# Mutating an antibody Fv against a ricin B lectin domain-containing protein

Target, a ricin B lectin domain-containing protein from Streptomycetaceae: MTTAAAAGTTDDTETQPPYAVEDFGYPDAEGILKEKGIVLRRGDGHITLTDCSAPHQIQVWTLQNTEGRYCFRVTGKTGYLSLEVNRVHAIRTDDRAVRASLTTDGKTTTVDVPKDDYKPVGEGDQKDPRPAVLVELKVTG

Starting Fv: VH: QVQLVQSGAEVKKPGASVKVSCKAFGYTFTNYSIHWVRQAPGQGLEWVGWIIPETGVTRYAQKFQGRVTMTRDTSISTAYMELSRLRSDDTAVYYCARGIRLTFLYLDSWGQGTMVTVSS VL: DIQMTQSPSSVSASVGDRVTIACQASQYLNKWLNWYQQRPGKAPQLLIYKASTLQSGVPSRFSGSGSGTDFTLTINSLQPEDFATYYCQQLASNLSTFGGGTKLEIK

In silico complex, binder last:
């Protein structure tokens, strides 16, 4: 049974309010970590890991493995995924804009990537190249 | 206005190394990627790899892993490609080219090419 | 690596003809495919990027179409300066590949 409450207030008088945002543990996260080497934590089901040979809307480029990328399918207009990708150096988008949260030296910052674009981040950042961990993807348009 | 000028032709023996330079003019070198592409005589284009000049981050085609090293010197706006353990089938013209953003990597300005001949 | 297959490998045509060149990818590219023109003895030049967007200065007789794995370059009303070799290039991944090329020759 799925329960979801992002930031809302619940009222238990008669009916449960409709959920506004799904937020649950990523299915088979432990198996995916063993098989693909990526940590997937929580999400709303609208951003899902997919094979890069299949249609996808987000690519995360990383130095942590030899294939160098992870691909995500986006369904719907919004989406949220909490994850961990080490040594991320670029994020590429197709027809979805995203906000990425990156952690460097314990500090988290956000980066906006417009639709149909590519954003160097982390060790790929031209201004301040440092190893970064991608910790969140959020669809913003 | 944008110009990439490469070093001159090289003749090498099998087993040697070659280092080709690519000097950039007319733009901010660190704002663009540099790609290396080769073309054996009578053959098509073959992508070798790219480098991000600001950071030195690289990616190489699998075929060249372990034999190619791409570097740069941002103080003189110059990129380098070194290929080691040369074989006769490495004989090719080697181009450097400027890439517009890595997400939309297309190569909008190309150097004149450097002929590298590997013969015994 | 993503394999890029171009067809035909060569084509003979006359000035004024319409020519279509195909490029097929072994993996999904979305629209991240470019076309280059290379005249004999010259470096390649960018023609089309993102499958269908013409580079500045490229005549409107050139057009690109396709997405996913199947792409085409079309030249309407072929001109003498269009006799060259054409290459597709994928940049859907952080490792690029080129197609084998299509040589366009005058009939």

The target site spans strands carrying Trp61, Arg69, Arg92, Asp116 and Tyr118, and loops carrying Leu63 and Asp94. Binder residues are marked VH or VL throughout, and unmarked ones belong to the target. Numbering is sequential along each chain. All structures and binding outcomes here are computed, not measured.

Each round mutates the incumbent, the best design so far, beginning with the starting Fv.

Round 1. Problem: Does the Fv attach better after VL S93R? Solution: No, it is predicted to attach far less well. VL Ser93, in CDR-L3, rests against Arg69, and the mutant has no reliable pose. A long, positive side chain may crowd and repel that target arginine.

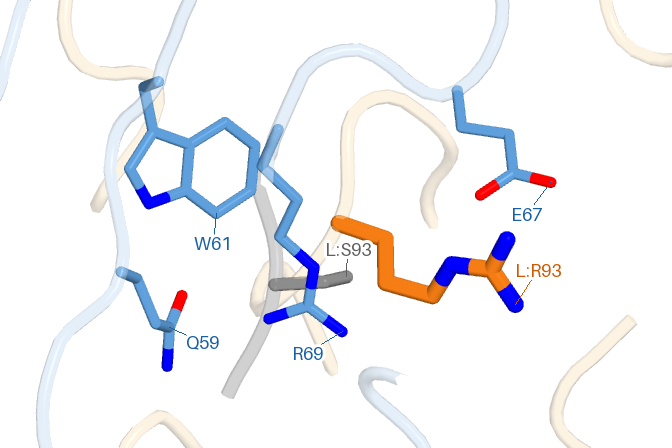
VL S93R, with the old side chain gray, the new one orange, and target Gln59, Trp61, Glu67 and Arg69 blue. The close-ups each come from a single predicted structure, whose polar contacts are dashed; the discussion ignores those that don't recur across predictions.

Round 2. Problem: Does VL K50Y compromise binding? Solution: Yes, predicted binding suffers badly. VL Lys50, in CDR-L2, has no steady partner and the mutant cannot be placed confidently, so contacts leave the loss unexplained.

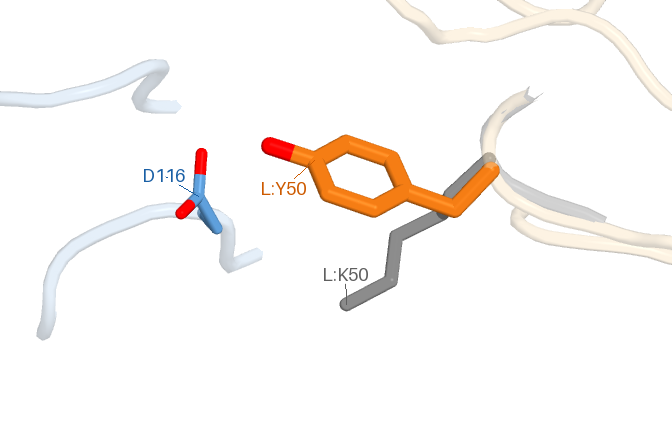
VL K50Y laid onto the earlier pose, beside target Asp116.

Round 3. Problem: Does VH R59G weaken the interaction? Solution: No, the modelled interaction is essentially unaffected, and the incumbent stays. Glycine gives up a CDR-H2 hydrogen bond to the Thr62 backbone, while VH Phe104 gains contact with Tyr118. That bond seems dispensable.

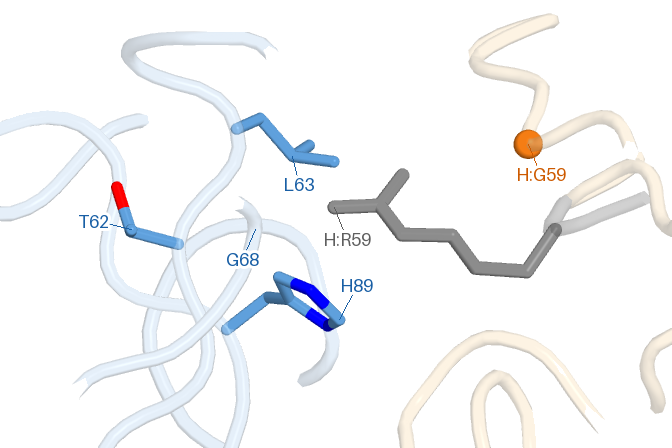
VH R59G with target Thr62, Leu63, Gly68 and His89.

Round 4. Problem: Does the Fv bind better with VH R59N and VH R101P? Solution: No, it is predicted to bind worse. VH Arg59 bonds to Thr62 and VH Arg101 grazes Tyr118, whereas the mutant has no dependable pose. Proline could distort CDR-H3, but neither mutation is tested alone.

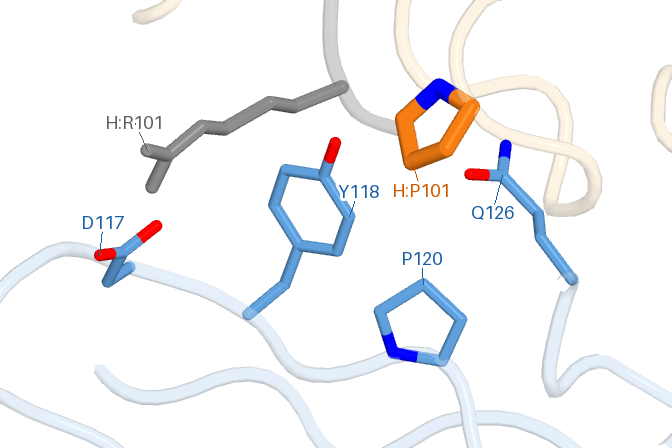
VH R101P with target Asp117, Tyr118, Pro120 and Gln126.

Round 5. Problem: After VL L91A, does the Fv attach better than before? Solution: Yes, predicted attachment improves, making this the incumbent. Both residues hydrogen-bond to Arg92 through their backbone, and VH Phe104 now meets Tyr118. Trimming the leucine may let neighbouring loops settle, since that same Tyr118 contact brings no net gain in round 3.

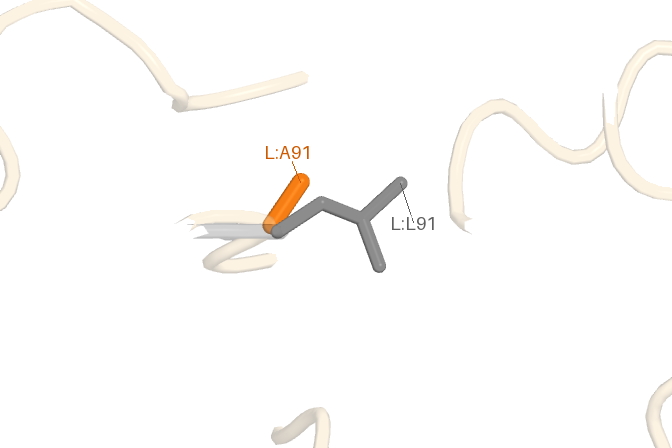
VL L91A, with no target residue near enough to draw.

Round 6. Problem: Does VL S93Q compromise binding? Solution: Yes, computed binding falls. In this incumbent VL Ser93 hydrogen-bonds to Arg69, while glutamine merely leans on it. Bonds from VL Ala92 to Gln59 and VH Arg59 to Thr62 also vanish. Together with round 1, this suggests that long side chains fit poorly here, charged or not.

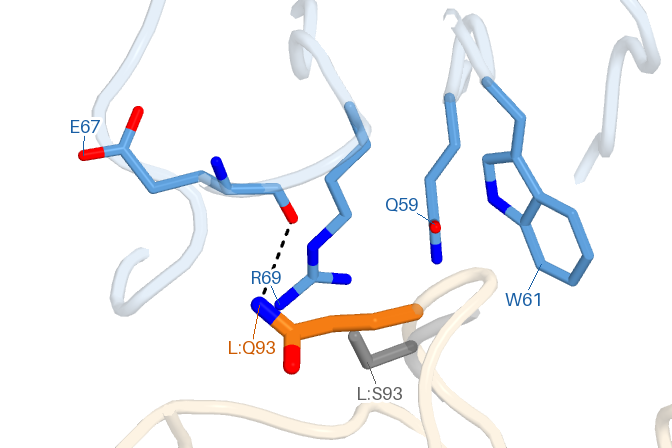
VL S93Q with target Gln59, Trp61, Glu67 and Arg69.

Round 7. Problem: Does VH W50L weaken the interaction? Solution: Yes, the predicted interaction weakens. VH Trp50 lies against His89, but leucine finds no lasting contact. Other contacts rearrange, with VH Arg101 gaining Pro120 and Gln126 and VH Arg59 losing Thr62. The broad ring probably fills space that leucine cannot.

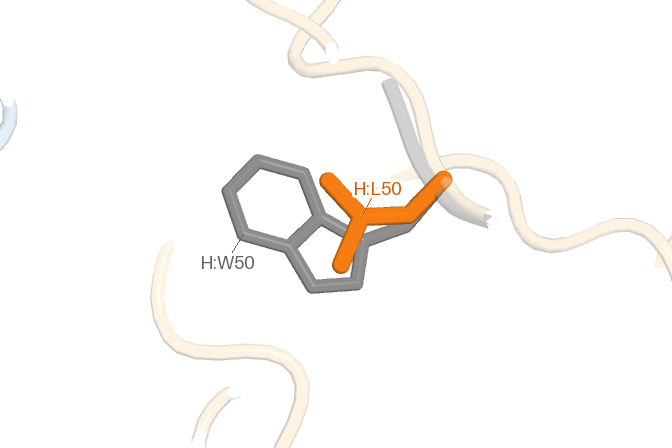
VH W50L, with the old binder laid onto the new pose and no target residue near enough to draw.

Round 8. Problem: Is binding better with VL N94F? Solution: No, it is expected to be worse. VL Asn94 sits against Trp61 and hydrogen-bonds to the Gly68 backbone. Phenylalanine touches both, but its ring cannot donate that bond, which apparently matters more than added hydrophobic surface.

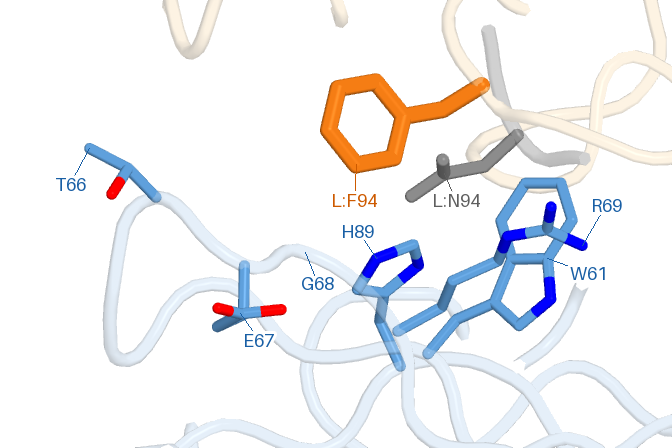
VL N94F with target Trp61, Gly68, Arg69 and His89.

Round 9. Problem: Do VH L105W and VL K50H make the Fv attach better? Solution: No, modelled attachment is far poorer. VH Leu105 skims Trp61 and Arg92, and VL Lys50 skims Asp116. The new tryptophan meets Tyr118 instead, and the histidine has no stable partner. The pose shifts, costing VH contacts with His89, Pro129 and Thr62. Extra bulk may displace the Fv, though either mutation could be responsible.

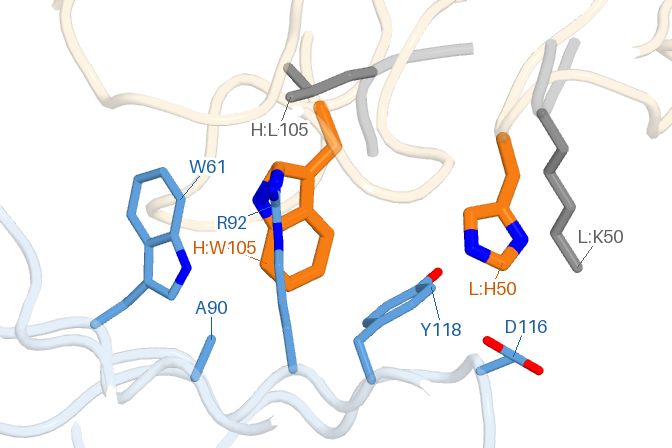
VH L105W and VL K50H with target Trp61, Arg92, Asp116 and Tyr118.

Round 10. Problem: Do VH L102S and VL N30H compromise binding? Solution: No, they are a predicted improvement, and both carry forward. VH Ser102, like the leucine, only brushes Asp117 and Tyr118. VL His30 stays against Asp94 but hydrogen-bonds to Asp116 instead of Asp94. VL Lys50 gains a bond to the Asp116 backbone, VL Trp32 reaches Asp117, and a backbone bond to Arg92 passes from VL Ala91 to VL Ala92. This round alone cannot divide the credit.

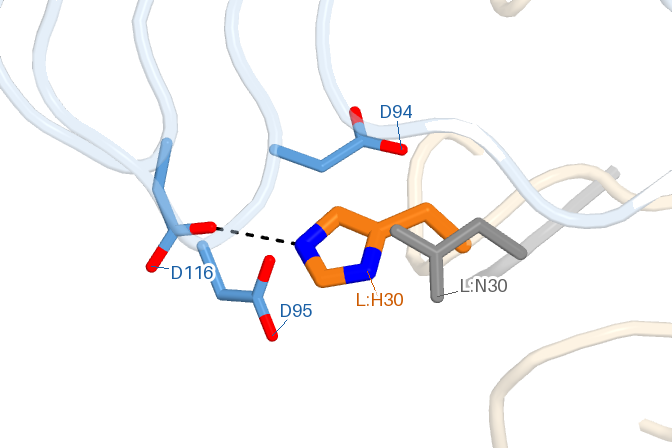
VL N30H with target Asp94, Asp95 and Asp116.

Round 11. Problem: Does the reversal VL H30N weaken the interaction? Solution: No, the computed interaction is much the same, and VL His30 stays. Asparagine bonds to Asp94 again in place of Asp116, so either hydrogen-bond donor seems to suit this acidic patch. That points to VH L102S as the source of the previous gain, though its own faint contacts do not explain why.

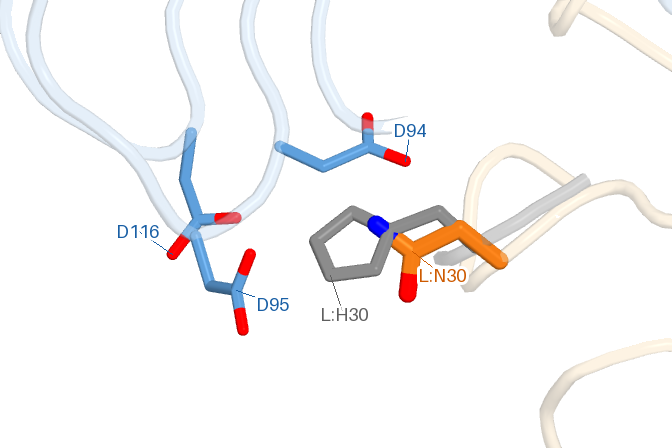
VL H30N with target Asp94, Asp95 and Asp116.

Round 12. Problem: Does the Fv bind better with VH R59L and VL W32N? Solution: No, predicted binding is worse. VH Leu59 loses the arginine's bonds to the Thr62 and Asn65 backbones. VL Trp32 covers Arg92, Asp116 and Asp117 and hydrogen-bonds to Asp94, whereas asparagine only bonds to Arg92. The salt bridge from VL Lys31 to Asp116 also breaks. Round 3 makes the lost tryptophan the likelier cause, without proving it.

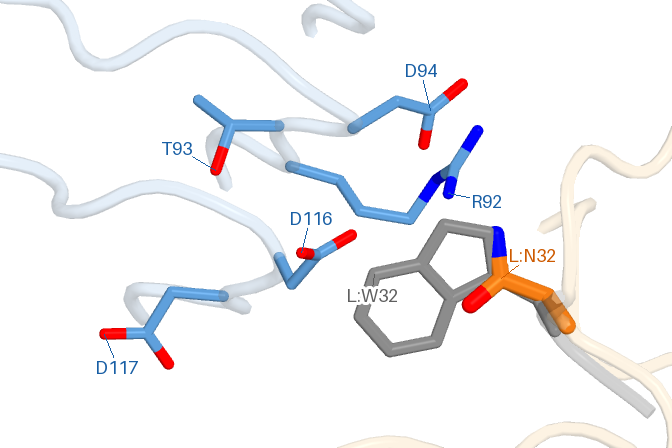
VL W32N with target Arg92, Asp94, Asp116 and Asp117.

Round 13. Problem: Is attachment better after VH R101Q and VH T103R? Solution: No, it is predicted to be about as before, and neither is kept. VH Gln101 brushes Pro120 and Gln126 where arginine brushes Tyr118 and Gln126, and either residue at VH 103 just grazes Tyr118. Such marginal contact may explain the tolerance.

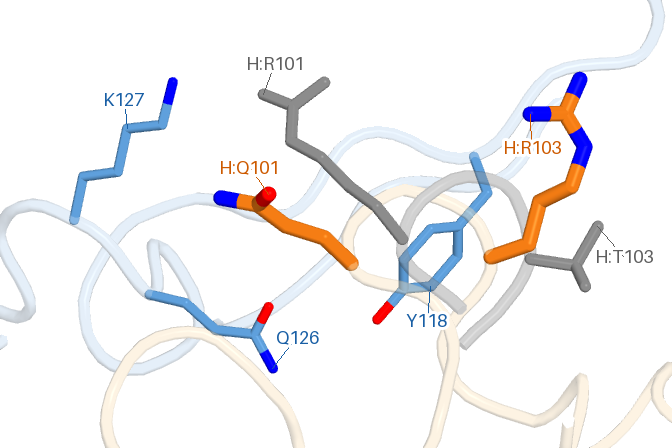
VH R101Q and VH T103R with target Tyr118, Gln126 and Lys127.

Round 14. Problem: Does VL W32E compromise binding? Solution: Yes, modelled binding drops sharply, and no trustworthy pose emerges. The mutation removes the ring lying across Arg92, Asp116 and Asp117, along with its bond to Asp94. Those aspartates probably repel glutamate too.

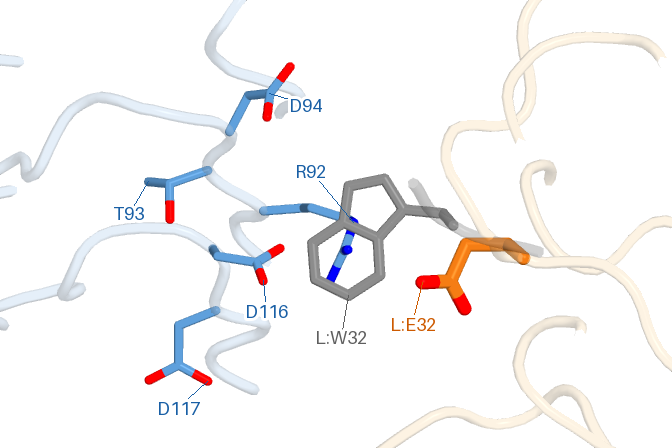
VL W32E with target Arg92, Asp94, Asp116 and Asp117.

Round 15. Problem: Does VH Y32W weaken the interaction? Solution: No, the predicted interaction hardly changes, and the incumbent stands. VH Tyr32, in CDR-H1, only just reaches Gln126, and tryptophan makes no consistent contact, so the position looks peripheral.

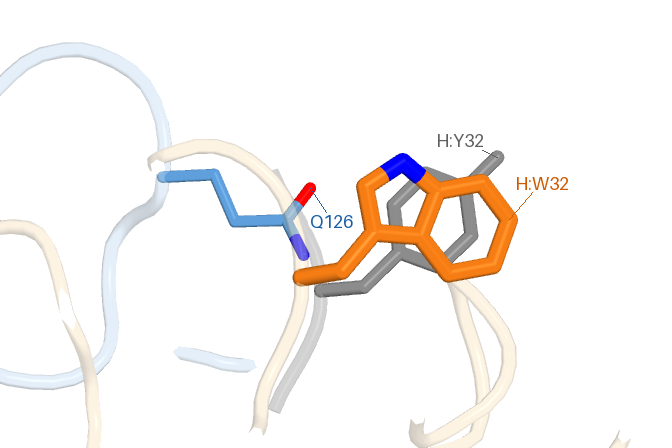
VH Y32W with target Gln126.

Round 16. Problem: Does the Fv bind better with VH V57D? Solution: Yes, it is predicted to bind better, and the mutation is kept. Aspartate retains valine's contact with Leu63 and adds a salt bridge to Arg87. VH Ile52 also settles against Leu63, while VH Trp50 leaves His89 and VH Thr55 leaves Pro129. Pairing opposite charges without giving up Leu63 plausibly explains the gain.

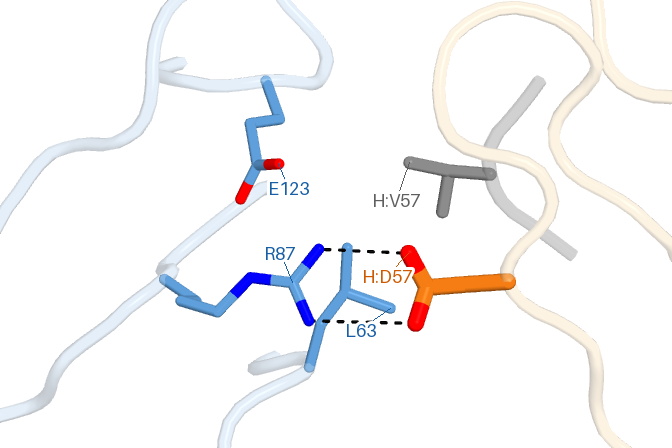
VH V57D with target Leu63, Arg87 and Glu123.

The best design overall carries VH V57D, VH L102S, VL N30H and VL L91A, and is predicted to bind far better than the start, with a confidently modelled interface.

Final Fv: VH: QVQLVQSGAEVKKPGASVKVSCKAFGYTFTNYSIHWVRQAPGQGLEWVGWIIPETGDTRYAQKFQGRVTMTRDTSISTAYMELSRLRSDDTAVYYCARGIRSTFLYLDSWGQGTMVTVSS VL: DIQMTQSPSSVSASVGDRVTIACQASQYLHKWLNWYQQRPGKAPQLLIYKASTLQSGVPSRFSGSGSGTDFTLTINSLQPEDFATYYCQQAASNLSTFGGGTKLEIK

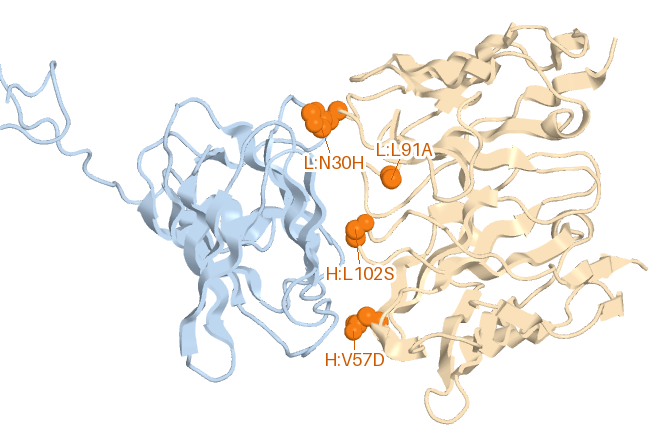
The final complex, with the target pale blue, the binder pale orange, and side chains that differ from the start as orange spheres.

What does this target want from a binder? Around Asp94, Asp116 and Asp117, the predictions favor an aromatic ring flanked by hydrogen-bond donors and positive charge: VL Trp32, VL Lys31, VL Lys50, and histidine or asparagine at VL 30. CDR-L3 engages Gln59, Arg69 and Arg92 through its backbone and fares best with small residues, VL Ala91 and VL Ser93, plus VL Asn94 to bond with Gly68.

In VH, the predictions favor aspartate at 57 facing Arg87, serine over leucine at 102, and tryptophan over leucine at 50. Hydrophobic VH Ile52, VH Phe104 and VH Leu105 cover Leu63, Trp61 and Tyr118 between them, while VH 32, 59, 101 and 103 tolerate some substitutions.

The changes to avoid are long side chains at VL 93, phenylalanine at VL 94, tyrosine at VL 50 and an acid in place of VL Trp32. Proline at VH 101 and tryptophan at VH 105 are also suspect, though each is tested only alongside another mutation.